Changing a nanobody against a DUF1918 domain protein

The target is a DUF1918 domain-containing protein from Kitasatospora. The binder, a nanobody, covers a surface of strands, short helices and loops that mixes acidic side chains with histidines, an arginine and hydrophobic patches. All structures and effects here come from comparing computed models of the complex, and none is measured.

Target sequence: MSTPPRFALGDRVRTRIHLTSADWHPEQPDIPAGSLGTIDHIHPSGTRYGVMLDASVDRLSASMDADEIEAAGEGR

Starting binder: QVQLQESGGGLVQPGGSLRLSCAASGRTYRRVDMGWFRQAPGKGREFVASISFSGKNTDYTDSVKGRFTISRDNAKNTMYLQMNNLKPEDTATYYCAREELPADAPPGEIYYHWGQGTQVTVSS

Modelled complex:
């Protein structure tokens, strides 16, 4: 059962988890929880996204589950 | 520079089981989806199953639901496809696929890096 997409291409998001370079890419920095990025890919199932992180080197995207990100600017 | 190495294919009777493996090596994105596609002679390559990096999200084509199970072991950088109750129509070359998210690709496009394939033959 697919989940409708929560985010759209170009949406600004904030990470909810810490990403280590060991787990996402060895040539990228660690990405602390709360880091900003932009949705640049939506999996057809709507359950995960490519996120272009502001801190990414060479504009590489991280694949993140929908529950690993949230809308940017949310104070709540 | 990712290399995908499939194994586990073979000849099996209808009703039998096989477990395919796909080991990924090389320096590249680790937080990516992986999946299996298959191609029977004279047909196009079709989607079989996919699994997210976390393992929480899986998808299957309808004809394999309930019979095939995709899984991955991220510590071993290896993905698996458990195939039970195999049928002659499952006969195909099975390809491991790894999602690519290049920054300069058009938004929304998915590119795959492919393995060389492993043959599964289900003969009556």
């Amino acid at each position: 059962m697919s989940t409708p997409p929560r985010f759209a291409l170009g949406d600004r998001v904030r990470t909810r988890i810490h990403l280590t370079s060991a787990d996402w890419h060895p040539e990228q920095p660690d990405i602390p929880a709360g880091s900003l990025g932009t949705i640049d890919h939506i999996h057809p199932s709507g359950t995960r996204y490519g996120v272009m992180l502001d801190a990414s080197v060479d504009r590489l995207s991280a694949s993140m589950d929908a529950d690993e990100i949230e809308a940017a600017g949310e104070g709540r | 520079q990712v290399q995908l190495q499939e194994s586990g294919g073979g000849l099996v009777q209808p009703g039998g089981s096989l477990r395919l493996s796909c080991a990924a090596s090389g320096r590249t994105y680790r937080r990516v989806d992986m999946g299996w596609f298959r191609q029977a002679p004279g047909k196009g390559r079709e989607f079989v199953a996919s699994i997210s990096f976390s393992g929480k999200n899986t998808d299957y084509t309808d004809s394999v639901k309930g019979r095939f199970t995709i899984s991955r072991d991220n510590a071993k950088n290896t993905m698996y496809l458990q195939m039970n109750n195999l049928k002659p129509e499952d006969t195909a070359t099975y390809y491991c696929a790894r999602e690519e998210l290049p920054a300069d690709a058009p938004p929304g496009e998915i590119y795959y890096h492919w393995g060389q394939g492993t043959q599964v033959t289900v003969s009556s």

Numbering runs sequentially along each chain, without an antibody scheme. Each design changes binder residues in the template, meaning the best design so far, initially the starting binder.

1. The changes are Y to A at position 29 (CDR1), D to K at 33 (CDR1) and L to R at 101 (CDR3). Y29 packs against target H25 and L60, D33 pairs with target R48, and L101 rests on target H41, S61 and S63. The variant's predicted grip is far looser, with no reliable pose. Lost packing and a positive charge facing R48 may both contribute.

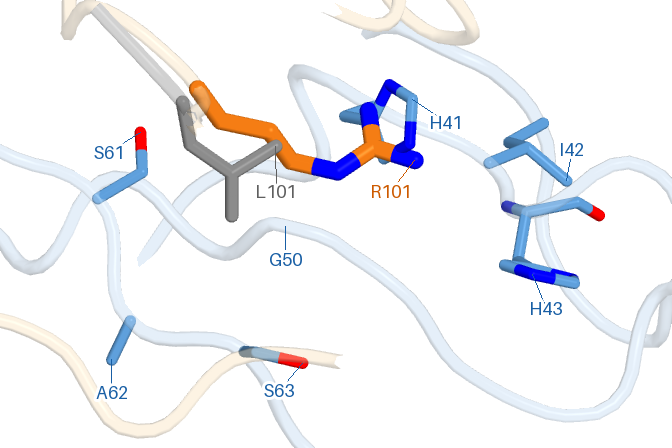
L to R at 101, overlaid on the template's pose near target H41, S61 and S63, with the old side chain gray, the new orange and target residues blue. The close-ups each come from a single predicted structure, whose polar contacts are dashed; the text counts only contacts that most of the models share.

2. R becomes K at position 31 and E becomes G at 99. R31 packs on target L19 and W24, hydrogen-bonds to S63's backbone and forms a salt bridge with E68; E99 only grazes target S63. According to the model, the pair decreases binding, leaving the pose uncertain. Lysine keeps the charge but may miss arginine's broader hydrogen bonding.

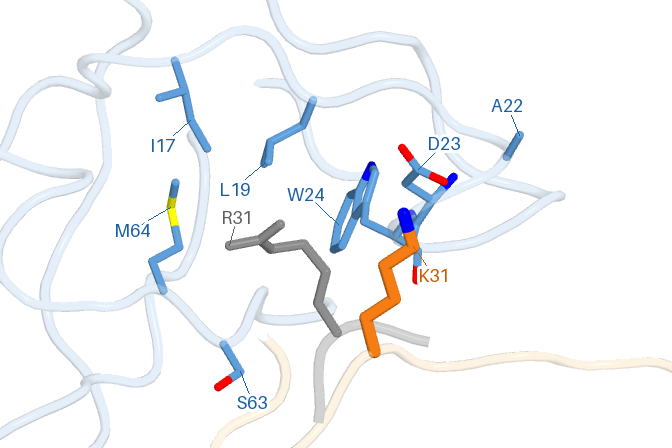
R to K at 31, overlaid on the template's pose near target L19, W24 and S63.

3. R becomes D at position 27 and D becomes Y at 59 (CDR2). The old residues form salt bridges with target E27 and R48, respectively. The variant shows poorer predicted binding. No dependable pose emerges, plausibly because both charge pairs are broken.

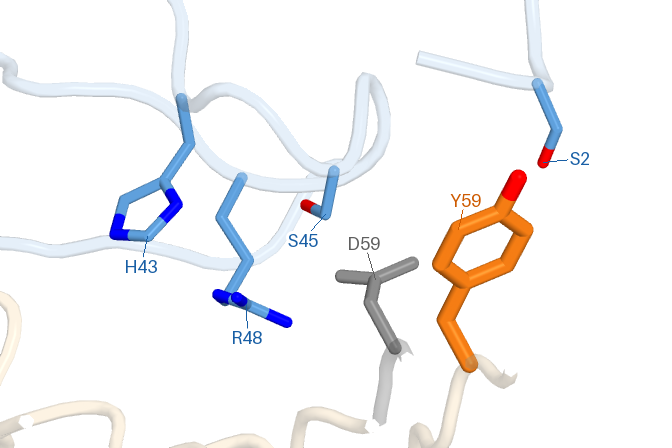
D to Y at 59, near target H43 and R48.

4. Y becomes W at position 29, over target H25 and L60, and L becomes F at 101, over target H41, S61 and S63. The modelled grip is about as tight as before, so the template stays. W29 packs on target W24, H25 and P26, while F101 adds target G50 to leucine's contacts. Both sites seem to accept larger rings without clear benefit.

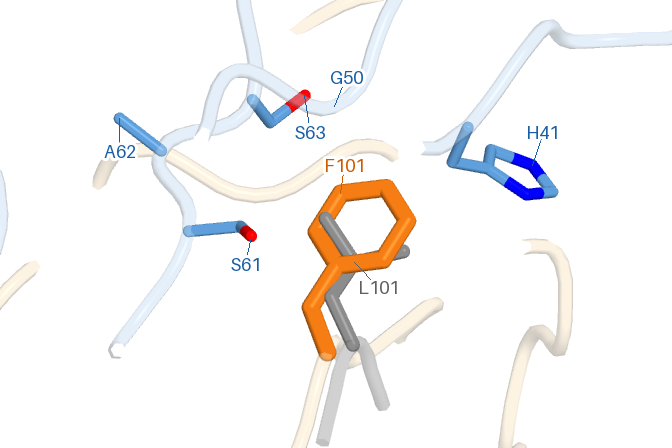
L to F at 101, beside target H41, G50 and S63.

5. R becomes K at position 30 and A becomes V at 103. R30 hydrogen-bonds to target A22's backbone and packs on D23; A103 touches target R59. The model indicates that these changes decrease binding. Without a trustworthy pose, the cause remains open.

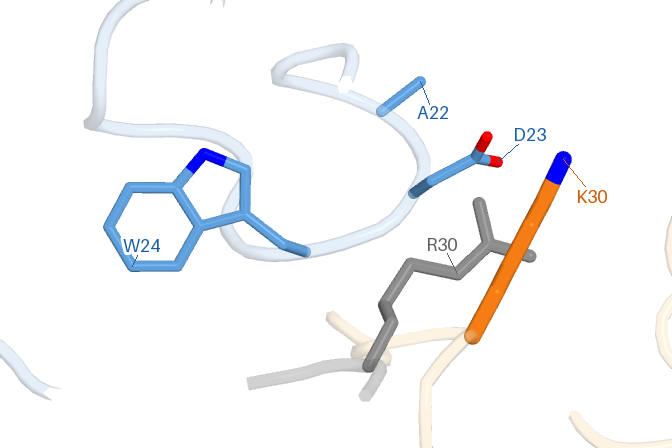
R to K at 30, near target A22, D23 and W24.

6. D becomes S at position 59, the partner of target R48, and L becomes T at 101, which lies on target H41, S61 and S63. Predicted binding is poorer and the pose unresolved. Serine cannot form a salt bridge, and threonine probably covers less surface than leucine.

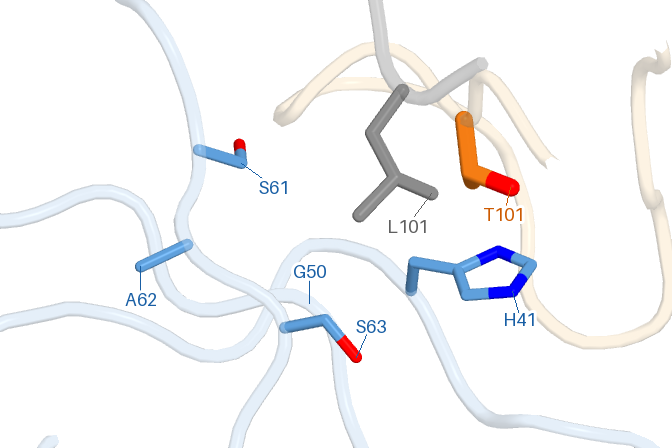
L to T at 101, overlaid on the template's pose near target H41 and S63.

7. Y becomes S at position 29 and R becomes V at 31. Y29 covers target H25 and L60, while R31 contacts target L19, W24, S63 and E68. The expected grip is much looser, and the model cannot place the binder reliably. Both replacements are probably too short to reach those partners.

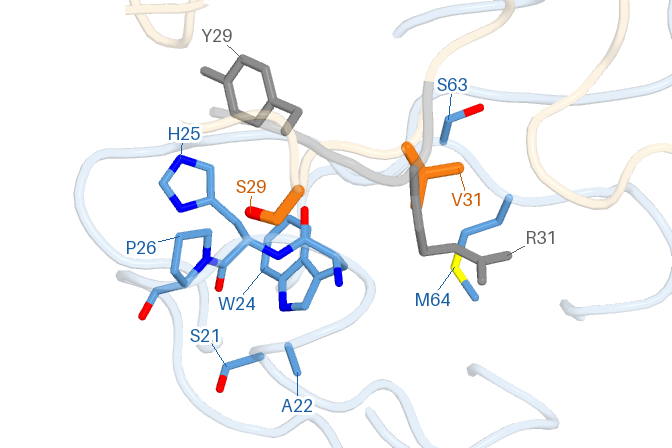
R to V at 31 and Y to S at 29, overlaid on the template's pose near target W24, H25 and S63.

8. D becomes K at position 59, opposite target R48, and G becomes S at 108, which brushes target D40 and H41. According to the model, binding decreases and the pose is uncertain. All three replacements of D59 accompany losses, suggesting that its negative charge matters, though none is tested alone.

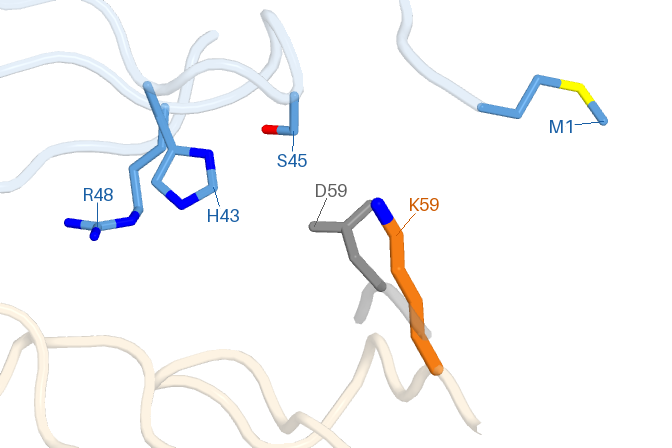
D to K at 59, near target H43 and R48.

9. T becomes Y at position 28 and K becomes R at 56. T28 skims target W24, H25 and P26; K56 pairs with target D65 and D67. The variant shows better predicted binding and becomes the template. Y28 packs on target H25, while Y29 loses that packing. R56 adds a salt bridge to target E68, so its branched tip may suit this acidic cluster.

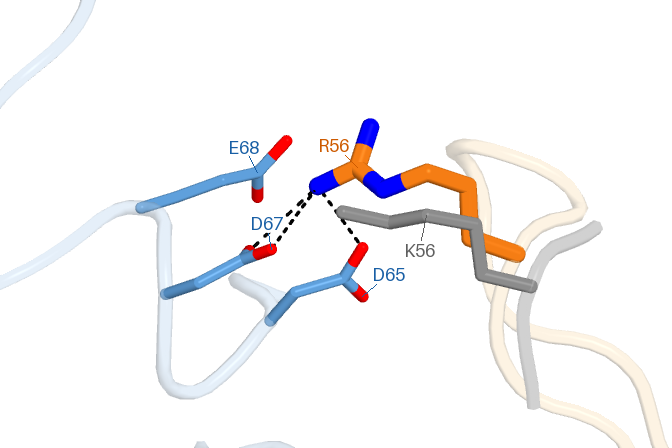
K to R at 56, beside target D65, D67 and E68.

10. The changes are S to Y at position 52, A to S at 103 and I to V at 110. In the template, S52 packs on target R48 and hydrogen-bonds to D65, A103 contacts target M52 and R59, and I110 grazes target H41. The computed grip is far looser, with no settled pose. Crowding by tyrosine is one possible cause.

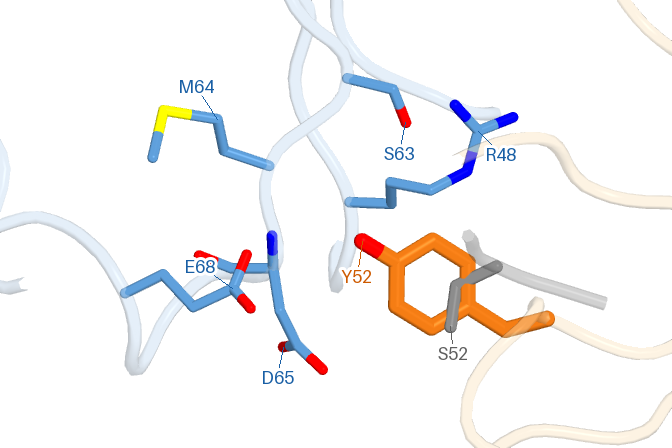
S to Y at 52, near target R48 and D65.

11. R becomes L at position 31, D becomes L at 33 and G becomes A at 108. R31 contacts target L19, D23, S63 and E68, D33 bonds to target R48 and S63, and G108 shares a backbone hydrogen bond with target D40. The model predicts a large decrease in binding and gives no firm pose. The leucines probably leave polar partners unsatisfied.

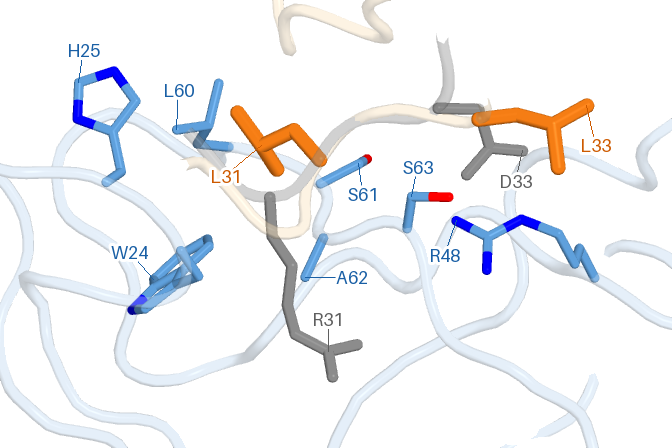
R to L at 31 and D to L at 33, near target W24, R48 and S63.

12. Y becomes R at position 29, F becomes P at 53 and A becomes P at 103. Y29 makes a backbone hydrogen bond with target H25, F53 packs on target D23, and A103 contacts target M52 and R59. Modelled binding is better, and all three changes enter the template. R29 packs on target W24 and L60, pairs with D58 and hydrogen-bonds to the backbone of L60 and S61. P53 rests on target S63, while P103 makes little contact. Arginine's reach and proline's rigidity may both help.

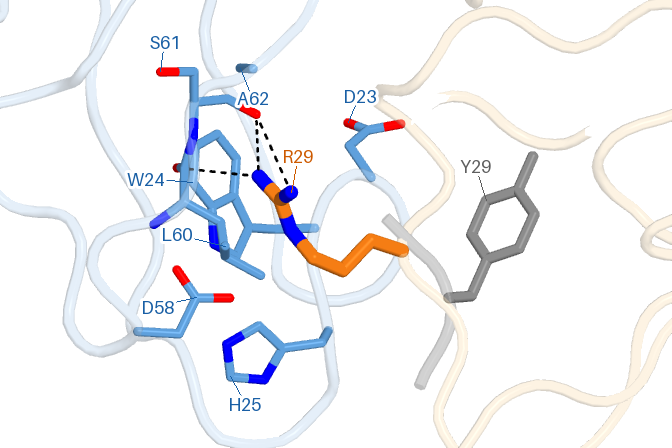
Y to R at 29, near target W24, D58, L60 and S61.

13. S becomes T at position 54 and N becomes D at 57. Both old residues hydrogen-bond to target D65, and N57 also packs on target T47. The predicted grip is much looser. D57 gains a salt bridge to target R48 but sits near the like-charged D65. Binder positions 52 and 54 lose their bonds to D65, and binder D59 loses R48, suggesting that the added acid disrupts this polar network.

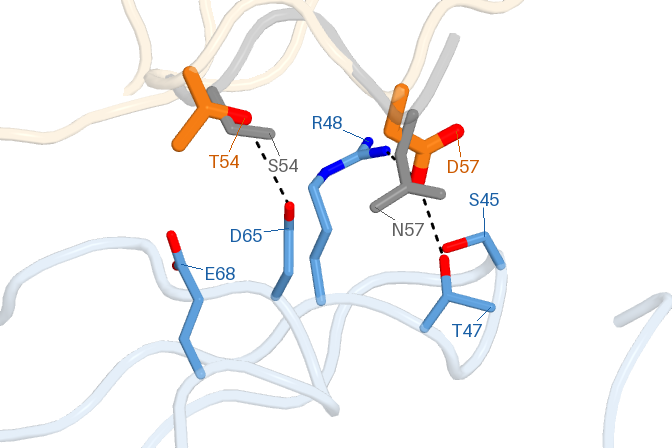
N to D at 57 and S to T at 54, near target R48 and D65.

14. S becomes N at position 50 and N becomes Q at 57. S50 hydrogen-bonds to target R48, and N57 contacts target T47 and D65. According to the model, the pair increases binding, and both changes are kept. N50 retains the hydrogen bond, while Q57 packs on target T47, R48 and D65. The longer, neutral side chains may fill this region without repulsion.

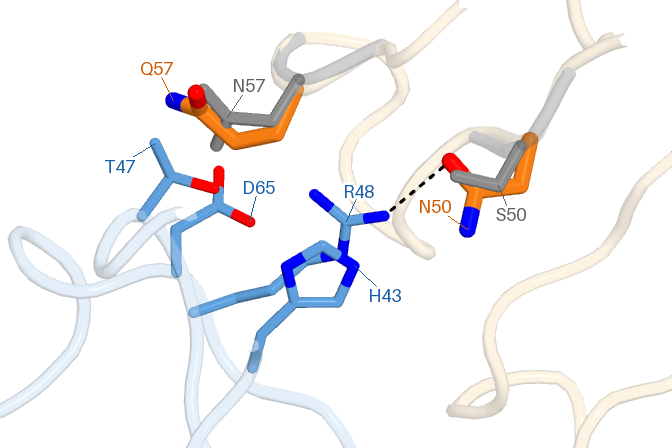
N to Q at 57 and S to N at 50, near target T47, R48 and D65.

15. Y returns to T at position 28, R becomes K at 30 and D becomes T at 33. Y28 grazes target W24 and H25, R30 contacts target A22 and D23, and D33 bonds to target R48 and S63. The variant shows better predicted binding and is the new template. K30 packs on target W24 and bonds to its backbone, T33 packs on target R48, and binder V32 and P53 gain packing, although binder R29 loses its salt bridge. CDR1 may be settling differently. K30 also appears in the weaker design 5, so its value may depend on its neighbors.

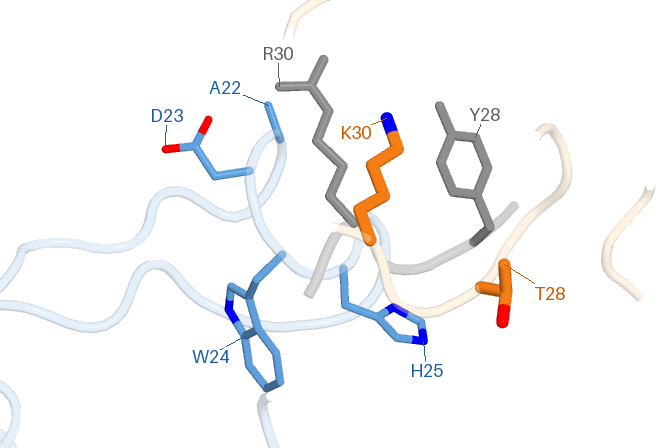
R to K at 30 and Y to T at 28, near target D23, W24 and H25.

16. S becomes N at position 54, which hydrogen-bonds to target D65, and R becomes Y at 56, which pairs with target D67 and E68. The expected grip is far looser. N54 bonds to target D65 and E68, but Y56 finds no lasting contact. Losing the positive charge is the likelier cause.

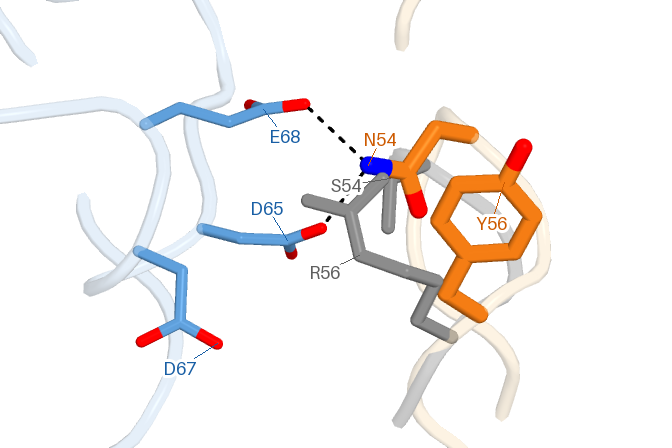
S to N at 54 and R to Y at 56, near target D65, D67 and E68.

17. R reverts to Y at position 29 and P becomes Y at 102. R29 packs on target L60 and hydrogen-bonds to S61's backbone; P102's backbone bonds to target H41. The model predicts sharply decreased binding. Y29 only brushes target P26 and Y102 has no stable partner, so two anchors appear lost.

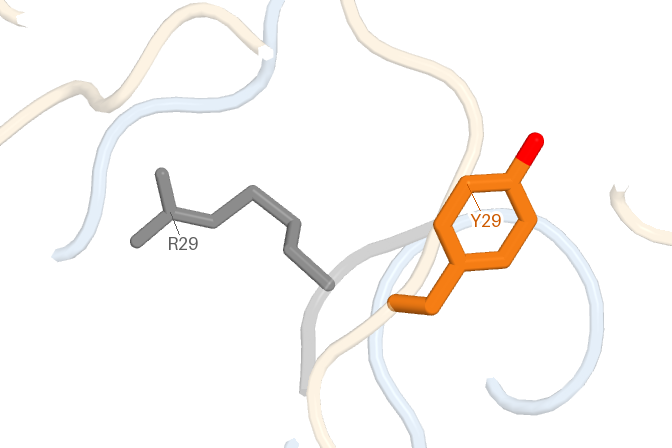
R to Y at 29, with the template overlaid on the new pose and no target residue near enough to draw.

18. N reverts to S at position 50, which hydrogen-bonds to target R48, and P reverts to F at 53, which packs on target R48, S63 and M64. Computed binding is much poorer. S50 keeps the hydrogen bond, but F53 lies against target D23 instead, and binder K30 loses target W24. The bulky ring may displace CDR1.

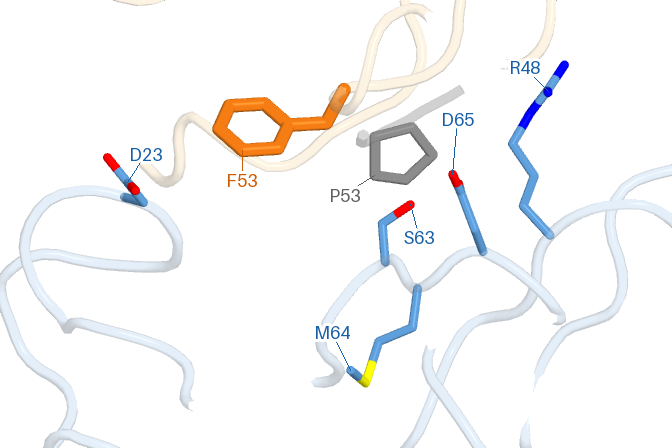
P to F at 53, near target D23, R48, S63 and M64.

19. R becomes L at position 31 and P becomes E at 107. R31 packs on target L19 and D23 and pairs with E68; P107 packs on target L9. The predicted grip is far looser, with no reliable pose. Losing a salt bridge and placing a charge beside a leucine could each be costly.

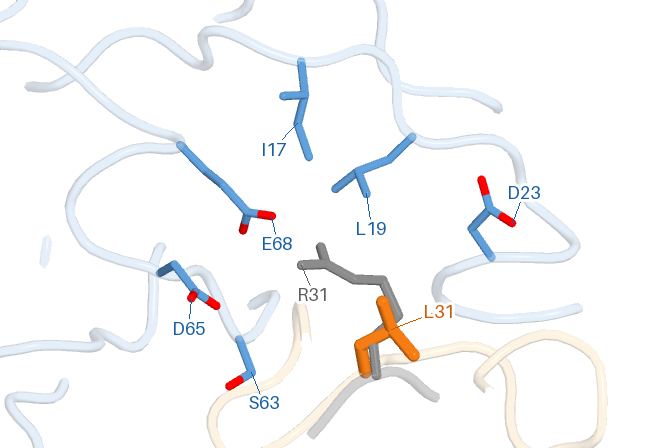
R to L at 31, overlaid on the template's pose near target L19, D23 and E68.

Design 15 is the best overall, with a confidently modelled interface and far better predicted binding than the start. It carries R29, K30, T33, N50, P53, R56, Q57 and P103.

Final binder: QVQLQESGGGLVQPGGSLRLSCAASGRTRKRVTMGWFRQAPGKGREFVANISPSGRQTDYTDSVKGRFTISRDNAKNTMYLQMNNLKPEDTATYYCAREELPPDAPPGEIYYHWGQGTQVTVSS

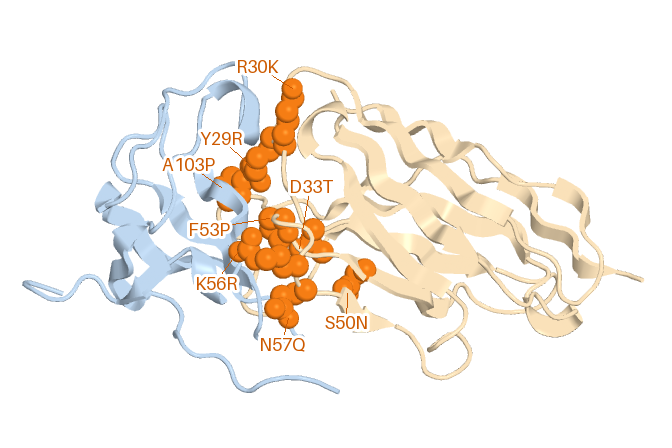
The final complex, with the target pale blue, the binder pale orange and side chains differing from the start as orange spheres.

Since changes come in groups, individual preferences are inferences. The predictions favor arginines at binder positions 31 and 56 against the target's acidic D67 and E68 region, and another at 29 reaching target L60 and S61. Around target R48 and D65, they favor an acid at binder position 59, small polar residues at 52 and 54, neutral amides at 50 and 57, and a compact proline at 53. In CDR3, they favor leucine or phenylalanine at 101 over target H41 and S63, with prolines retained at 102 and 107. They disfavor replacing R31, short side chains at 29, bulky rings at 52 and 53, lysines facing target R48 and an extra acid beside target D65.